# Fitting an antibody to the strands and proline-rich loop of a DUF1902 protein

How does an antibody hold a surface made largely of nonpolar side chains, prolines and exposed backbone? Nonpolar groups need partners of matching shape, while any polar group that becomes buried needs a replacement for the water it loses. That was the problem posed by this site on a DUF1902 domain-containing protein from Promicromonospora.

The target had this sequence: MTTYAVIAYQSEQRWTLHAVGVPGAIARAALLDDAESALRELLSRLTAEDADTIAIDLAPMPGPWGFD

The starting antibody Fv had these heavy-chain and light-chain variable domains: VH: QVQLVQSGAEVKKPGASVKVSCKASGYTFLYYFIHWVRQAPGQGLEWMGYIYPDIDLINYHQNFKDRVTMTRDTSISTAYMELSRLRSDDTAVYYCARSEVSRRSSFELDPWGQGTTVTVSS VL: DIVMSQSPSSLSASVGDRVTITCKSSQSLYYSIYKRNALAWYQQKPGKSPKLLIYWASTRASGVPDRFSGSGSGTDFTLTISSLQPEDFATYYCQQSRSPITFGQGTKLEIK

Structure prediction before any mutation:
Amino acid sequence: MTTYAVIAYQSEQRWTLHAVGVPGAIARAALLDDAESALRELLSRLTAEDADTIAIDLAPMPGPWGFD
Amino acid sequence: QVQLVQSGAEVKKPGASVKVSCKASGYTFLYYFIHWVRQAPGQGLEWMGYIYPDIDLINYHQNFKDRVTMTRDTSISTAYMELSRLRSDDTAVYYCARSEVSRRSSFELDPWGQGTTVTVSS
Amino acid sequence: DIVMSQSPSSLSASVGDRVTITCKSSQSLYYSIYKRNALAWYQQKPGKSPKLLIYWASTRASGVPDRFSGSGSGTDFTLTISSLQPEDFATYYCQQSRSPITFGQGTKLEIK
């Protein structure tokens, strides 16, 4: 099982998730659960891992701070 | 051992700019936030902003966003903070500090660089 | 910005004393997704950079002696030194990270 640290923030009522260490691993959706699912599928394609073996570890983000 | 080493002390005149460097070692520079925090003589700590080097994700505190530029050079694992249009009340020790991207982290700052004294006087 | 207020601003204590420093935030620091409070404590000795003591309000950082403990939730937080040692002479800062980082104004601890 591979665990990816993920930066998550919300802007304009959409979530954006970035997986640390994987170029292009960015997913967006209106709901956090949907963005997480999309990111897991994207990570599976980018790394050739089975999606069931991918864990996402959402990291706290200190506020929106100019990302809105 | 994780280490942040900063550039040396600077003396500047009002209206000038200063650029402080922060070289990281002992960890993967790309994947951790670098924060900049300053401390005026006899005063508390003031957060200025952060950079996340991998994707050049930057946030400035509102009080500094018109005068501060945070950059990095990933080839030498070094972060930079440039403050322009200096005033006498910008006299302070400027620190860089690291924070982790993890649910196990509350954006706590560890380690800190040794600090860079910037003196702004006419 | 979330305002962080520390109390007291300074205190004098003897070696062996139990010391309590408080930190109050203008807004809740609770993260419901993590069920934890985004609050850290730092020690700073004269001429030195700050050193992390506590994060997530109550988790001791690596290498920090057991006499340091943190508690509290929401808006009210406490740093306790259970038996003051001579090397604990320093200024202590709380920090929130629920929003753009802010620090308390500091508490200067002097040894009698």
């Amino acid at each position: 099982m591979t665990t990816y640290a993920v930066i998550a923030y919300q802007s304009e009522q959409r979530w954006t998730l970035h997986a640390v260490g994987v170029p292009g691993a960015i997913a967006r959706a209106a709901l956090l659960d949907d963005a997480e699912s999309a990111l897991r599928e994207l990570l599976s394609r980018l790394t050739a891992e089975d999606a069931d073996t991918i864990a996402i570890d959402l990291a706290p983000m200190p506020g929106p701070w100019g990302f809105d | 051992q994780v280490q942040l080493v900063q550039s040396g002390a600077e003396v500047k005149k009002p209206g000038a700019s200063v650029k402080v460097s922060c070289k990281a070692s002992g960890y993967t520079f790309l994947y951790y936030f670098i924060h900049w925090v300053r401390q005026a003589p006899g005063q508390g700590l003031e957060w200025m902003g952060y950079i996340y080097p991998d994707i050049d994700l930057i946030n400035y505190h509102q009080n500094f966003k018109d005068r501060v530029t945070m950059t990095r050079d990933t080839s030498i694992s070094t972060a930079y903070m440039e403050l322009s249009r200096l005033r006498s009340d910008d006299t302070a020790v400027y620190y860089c500090a690291r924070s982790e991207v993890s649910r196990r982290s509350s954006f706590e700052l560890d380690p800190w660089g040794q600090g860079t004294t910037v003196t702004v006087s006419s | 910005d979330i305002v962080m207020s520390q109390s007291p601003s300074s205190l004098s204590a003897s070696v062996g004393d139990r010391v309590t420093i408080t930190c109050k935030s203008s807004q809740s620091l609770y993260y419901s997704i993590y069920k934890r409070n985004a609050l850290a404590w730092y020690q700073q000795k004269p001429g030195k950079s700050p050193k992390l003591l506590i994060y997530w309000a109550s988790t001791r950082a690596s290498g920090v002696p057991d006499r340091f403990s943190g508690s509290g939730s929401g808006t009210d937080f406490t740093l306790t030194i259970s038996s003051l040692q001579p090397e604990d002479f320093a200024t202590y800062y709380c920090q929130q990270s629920r929003s753009p980082i802010t620090f308390g104004q500091g508490t200067k601890l002097e040894i009698k």

All structures and effects on binding described here were computed, and none was measured. Residues were numbered sequentially along each chain, without an antibody numbering scheme. Each trial was compared with the parent sequence, meaning the best design up to that point.

## The heavy-chain loop beside the target's strands

Trial 1 made the heavy-chain substitution L57F in CDR-H2, where the leucine only grazed target I7 and M61. Predicted affinity decreased. The variant could not be placed reliably on the target, so its new contacts were unknown, although a rigid aromatic ring may have been harder to accommodate than leucine.

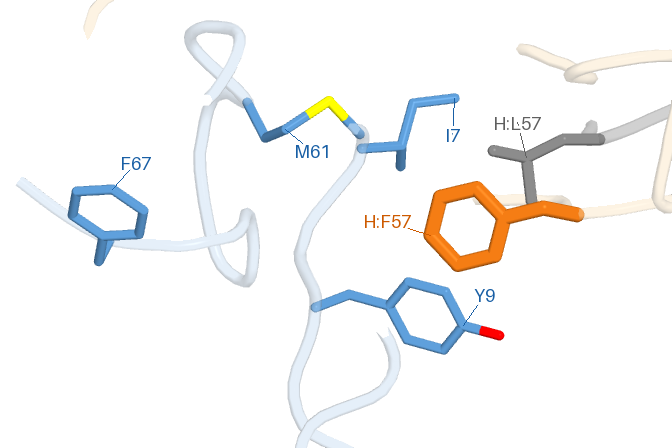
Heavy-chain L57F is shown with the old side chain in gray, the new one in orange, and target I7, Y9, M61 and F67 in blue. Dashes in these pictures mark polar contacts in a single prediction; the description keeps to bonds found in a majority of the models.

Trial 2, heavy-chain Y52R, replaced a tyrosine in the same loop that rested against target I7. This was predicted to be strongly deleterious, and no dependable model of the complex emerged. Isoleucine offers nothing to pair with a charge, so arginine probably gave up a broad packing surface without compensation.

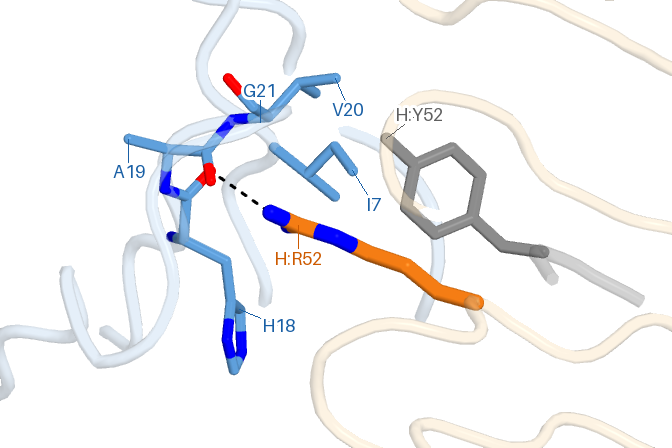
Heavy-chain Y52R is shown with target I7, H18, A19, V20 and G21.

## Where the strands meet the proline-rich loop

In trial 3, the substitution was heavy-chain S105L, at a CDR-H3 serine that lightly brushed target P60. The variant came out far behind in the prediction. Its binding geometry was uncertain, but one plausible reading was that the position had room only for a small side chain. A light contact need not mean that there is space to fill.

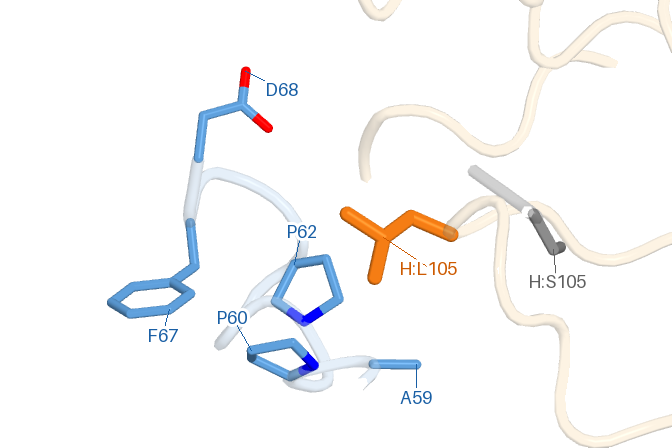
Heavy-chain S105L is shown near target A59, P60, P62, F67 and D68.

Trial 4 introduced light-chain S97F in CDR-L3, where the serine lay just within reach of target P62. The substitution was computed to be unfavorable. Without a trustworthy structure the cause remained open, though the much larger ring might have crowded the antibody's own loops.

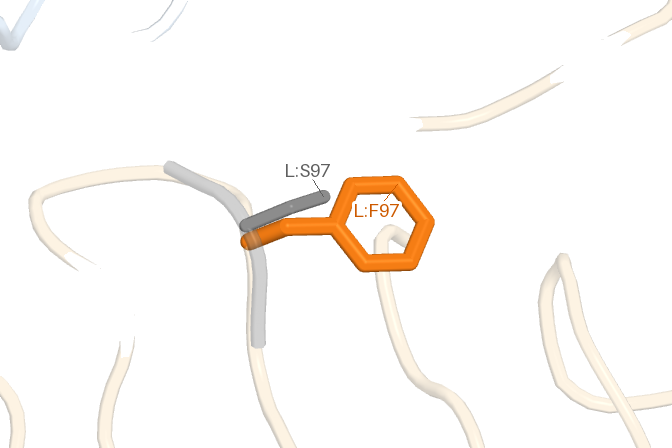
Light-chain S97F is shown with no target residue close enough to be drawn.

Trial 5 tested light-chain Y31L in CDR-L1. The tyrosine lay against target P60 and hydrogen-bonded to the backbone of target M61. Predicted affinity fell, and the variant had no well-defined placement. Aromatic rings often pack well against proline, and leucine has neither a ring nor a hydroxyl, so it probably could not reproduce the tyrosine's combined role.

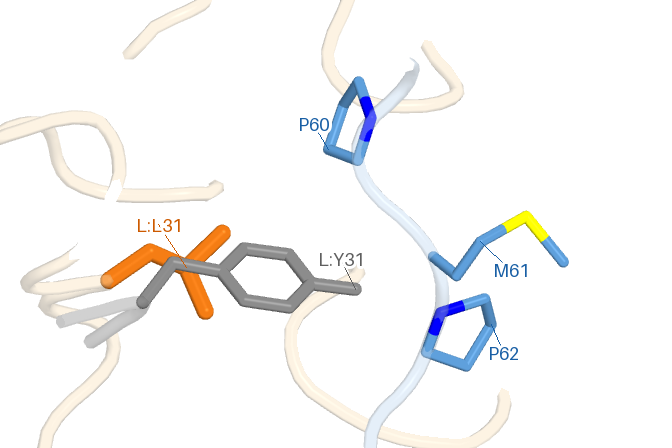
Light-chain Y31L is shown beside target P60, M61 and P62.

Trial 6, heavy-chain V101L, lengthened a CDR-H3 side chain that nestled against target I7 and V20. It was computed to be highly unfavorable. The new contacts could not be established. Since both residues are nonpolar, the likely difficulty was shape, with leucine reaching farther and branching at a different carbon.

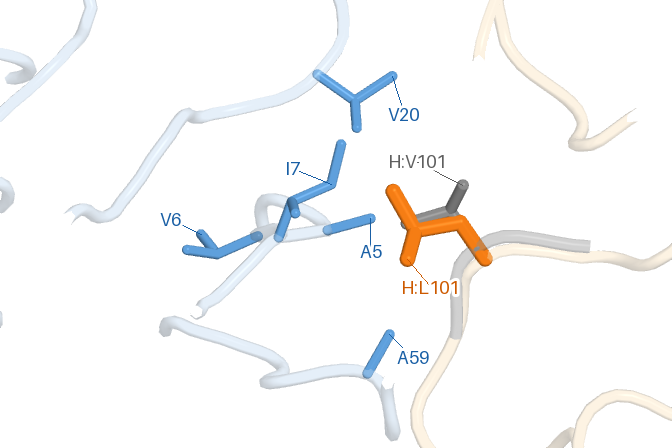
Heavy-chain V101L is shown among target A5, V6, I7, V20 and A59.

Trial 7 made the heavy-chain substitution R103S, also in CDR-H3. The arginine lay along target D57 and formed a salt bridge with it. Predicted affinity increased greatly, and this variant became the parent sequence.

The serine hydrogen-bonded to target D57 through both its backbone and its side chain. Elsewhere, heavy-chain Y50 lost its packing against target W65, and light-chain Y34 lost a hydrogen bond to the backbone of target A59. Despite those losses, the short residue may have let the loop settle more closely against the target strand. A salt bridge can be worth less than it looks when a long, flexible side chain must be immobilized and partly stripped of water to make it.

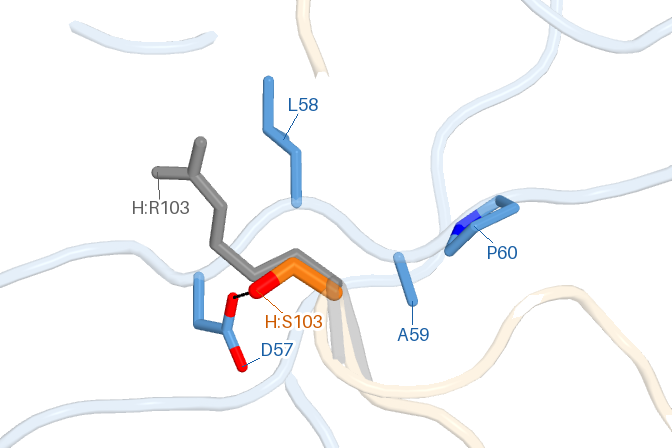
Heavy-chain R103S is shown alongside target D57, L58, A59 and P60.

Trial 8 brought in light-chain Y34L. In the new parent sequence, this CDR-L1 tyrosine hydrogen-bonded to the backbone of target L58 and pressed against target P60 and F67. The substitution was predicted to be severely deleterious, and it left the arrangement of the complex unresolved. As at light-chain Y31, leucine probably could not stand in for an aromatic face combined with a hydroxyl.

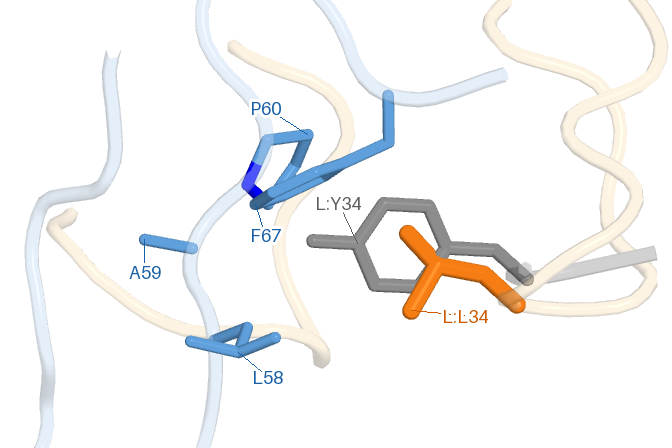
Light-chain Y34L is shown with target L58, A59, P60 and F67.

## The heavy-chain face, from target H18 to the prolines

Trial 9 was heavy-chain D54E, at a CDR-H2 aspartate that made only glancing contact with target H18 and G21. It came out ahead in the prediction and was carried forward with heavy-chain R103S. The glutamate packed against target H18, hydrogen-bonded to it, and also hydrogen-bonded to the backbone of target G21. The charge was unchanged, so the gain probably came from reach: an extra methylene brought the carboxylate within range of its partners.

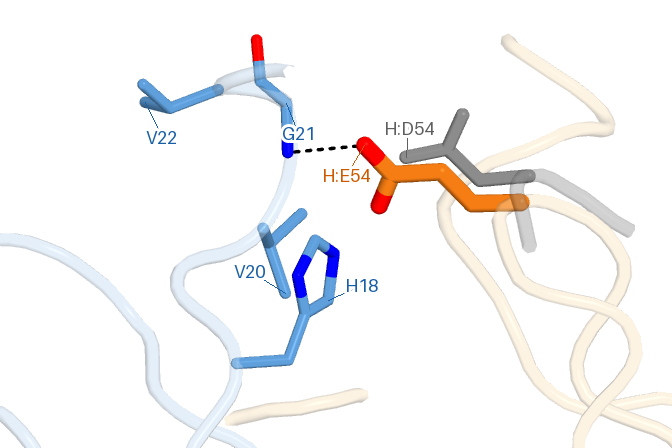
Heavy-chain D54E is shown near target H18, V20, G21 and V22.

Trial 10, heavy-chain F107Y, added a hydroxyl to a CDR-H3 ring that sat against target M61 and P62. The result was computed to be unfavorable. Tyrosine kept the contact with target P62 but lost the one with M61, and it made no hydrogen bond to the target. The hydroxyl may have displaced the ring in a spot better suited to a nonpolar edge.

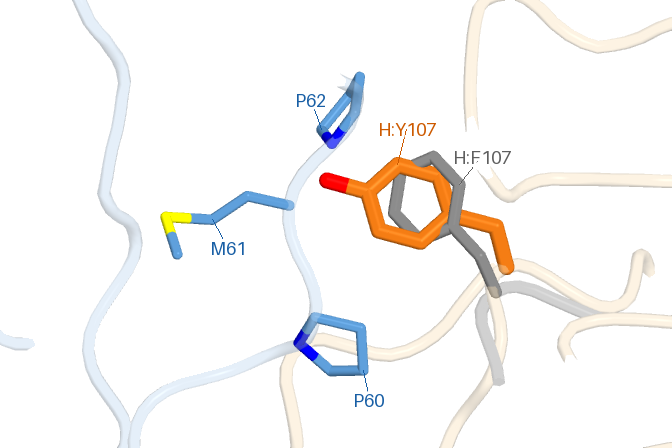
Heavy-chain F107Y is shown beside target P60, M61 and P62.

Trial 11 returned to the serine that skimmed target P60, this time with heavy-chain S105V. Predicted affinity decreased sharply, and no reliable complex was obtained. Valine and leucine had now fared similarly here, suggesting that the position needed serine's small size, its polarity, or both.

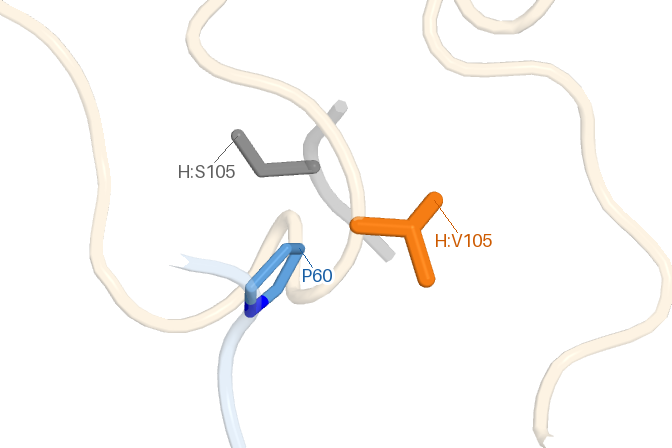
Heavy-chain S105V is shown laid onto the earlier design's pose, next to target P60.

Trial 12 tested heavy-chain V101I, where the valine now touched target I7, V20 and A59. The variant came out far behind in the prediction. Isoleucine contacted the same residues, while heavy-chain E54 lost its packing against target H18 and light-chain R98 gained a backbone-to-backbone hydrogen bond with target G63.

Those shifts did not readily explain so large an effect. Taken with the leucine variant, however, the result suggested a closely fitted space in which even one more carbon was too much.

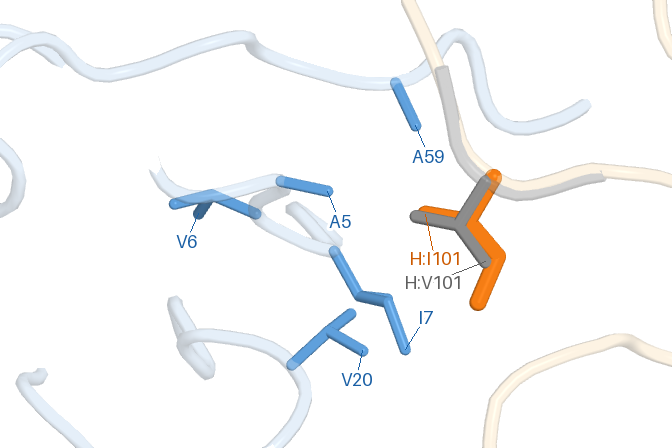
Heavy-chain V101I is shown among target A5, V6, I7, V20 and A59.

## The target's aromatic tail and the neighboring strands

Trial 13 made the light-chain substitution I33R in CDR-L1, where the isoleucine leaned on target F67. It was predicted to be beneficial and joined the parent sequence.

Arginine kept the contact with target F67 and formed no salt bridge to the target. Elsewhere, heavy-chain W47 gained packing against target W65, heavy-chain N59 gained a hydrogen bond to that tryptophan, and the backbones of light-chain R98 and target G63 became hydrogen-bonded. Arginine can lie against an aromatic ring while leaving its charge exposed to water, which may have helped the target's tail settle across both antibody chains.

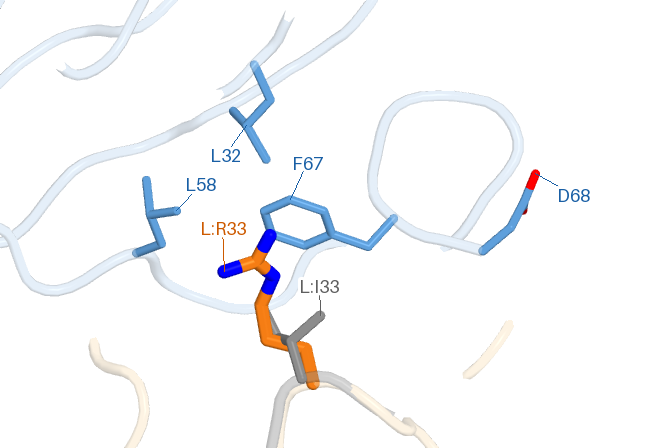
Light-chain I33R is shown with target L32, L58, F67 and D68.

Trial 14, heavy-chain Y50R, replaced a CDR-H2 tyrosine that was again resting against target W65 in this parent sequence. The substitution was computed to be strongly unfavorable. Arginine touched target P62 and W65, and light-chain Y34 regained its hydrogen bond to the backbone of target A59, but heavy-chain N59 lost its hydrogen bond to target W65. Placing a charge in these largely nonpolar surroundings probably cost more than the new contacts returned.

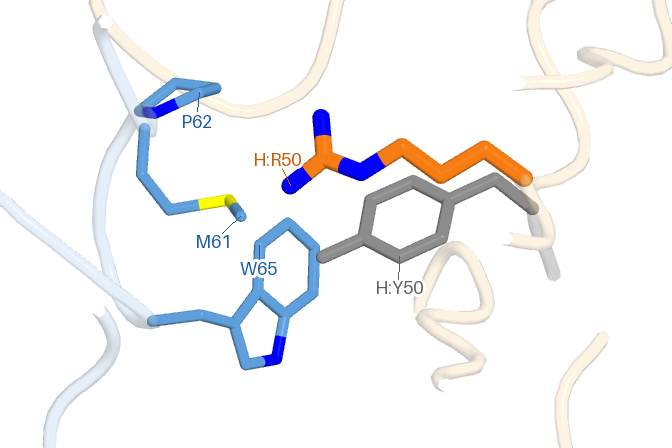
Heavy-chain Y50R is shown near target M61, P62 and W65.

In trial 15, heavy-chain S102G removed a CDR-H3 side chain from a position in faint contact with target D57, A59 and P60. Predicted affinity decreased. Glycine kept the same faint contacts, light-chain R33 gained a salt bridge with target E36, and the hydrogen bond from heavy-chain N59 to target W65 disappeared. The local contacts offered no explanation, although glycine may have made the loop more flexible and so more costly to order.

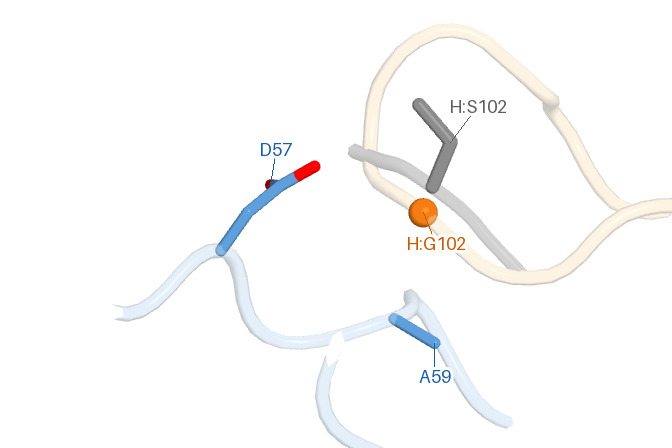
Heavy-chain S102G is shown beside target D57 and A59.

Trial 16 introduced heavy-chain L57D, at a leucine that by now lay against target Y9. This was predicted to be highly deleterious. The aspartate still touched target Y9, and light-chain S32 gained backbone and side-chain hydrogen bonds to target D68. A carboxylate was probably a poor replacement for hydrocarbon beside that ring. Together with the earlier phenylalanine variant, this suggested a preference for a medium-sized aliphatic residue.

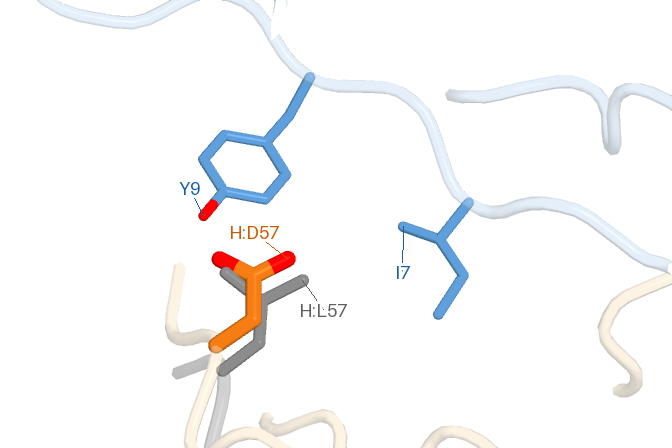
Heavy-chain L57D is shown with target I7 and Y9.

## The interface as a whole

The best design of the series was the one from trial 13, which carried heavy-chain D54E and R103S together with light-chain I33R. It came out far ahead of the starting design in the prediction, and its interface was modelled with confidence.

Its sequence was: VH: QVQLVQSGAEVKKPGASVKVSCKASGYTFLYYFIHWVRQAPGQGLEWMGYIYPEIDLINYHQNFKDRVTMTRDTSISTAYMELSRLRSDDTAVYYCARSEVSSRSSFELDPWGQGTTVTVSS VL: DIVMSQSPSSLSASVGDRVTITCKSSQSLYYSRYKRNALAWYQQKPGKSPKLLIYWASTRASGVPDRFSGSGSGTDFTLTISSLQPEDFATYYCQQSRSPITFGQGTKLEIK

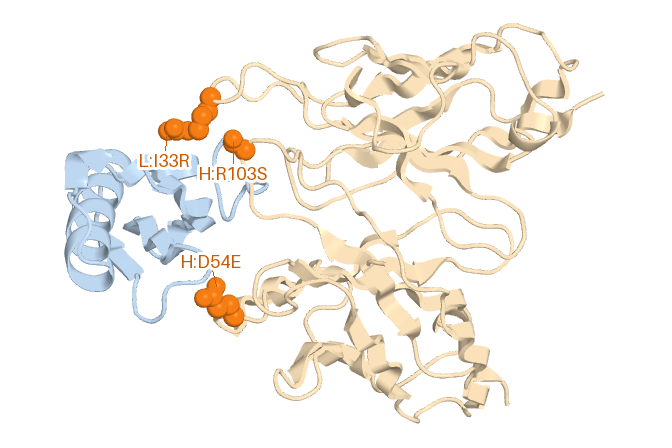
The whole complex is shown with the target in pale blue, the antibody in pale orange, and the side chains that differ from the starting design as orange spheres.

So what did this target want from a binder? On the nonpolar patch around target I7 and V20, the predictions favored an aromatic ring at heavy-chain Y52 and the compact shape of heavy-chain V101, with heavy-chain L57 beside target Y9. Heavy-chain Y31, F33 and I55 added packing in this region but were never varied.

Along the proline-rich loop and tail, the predictions favored aromatic residues matched to their surroundings. Light-chain Y31 and Y34 combined packing with hydrogen bonds to the target backbone, heavy-chain F107 did better without a hydroxyl, and heavy-chain Y50 supported target W65. Beside target F67, arginine was preferred to isoleucine at light-chain position 33. For polar partners, length appeared to matter, with a short serine at heavy-chain position 103 for target D57 and a longer glutamate at heavy-chain position 54 for target H18 and G21.

The predictions argued against charges at heavy-chain positions 50, 52 and 57, leucine in place of the contacting light-chain tyrosines, and glycine at heavy-chain position 102. They also disfavored added bulk at heavy-chain positions 57, 101 and 105 and at light-chain position 97, even where the original residue scarcely reached the target.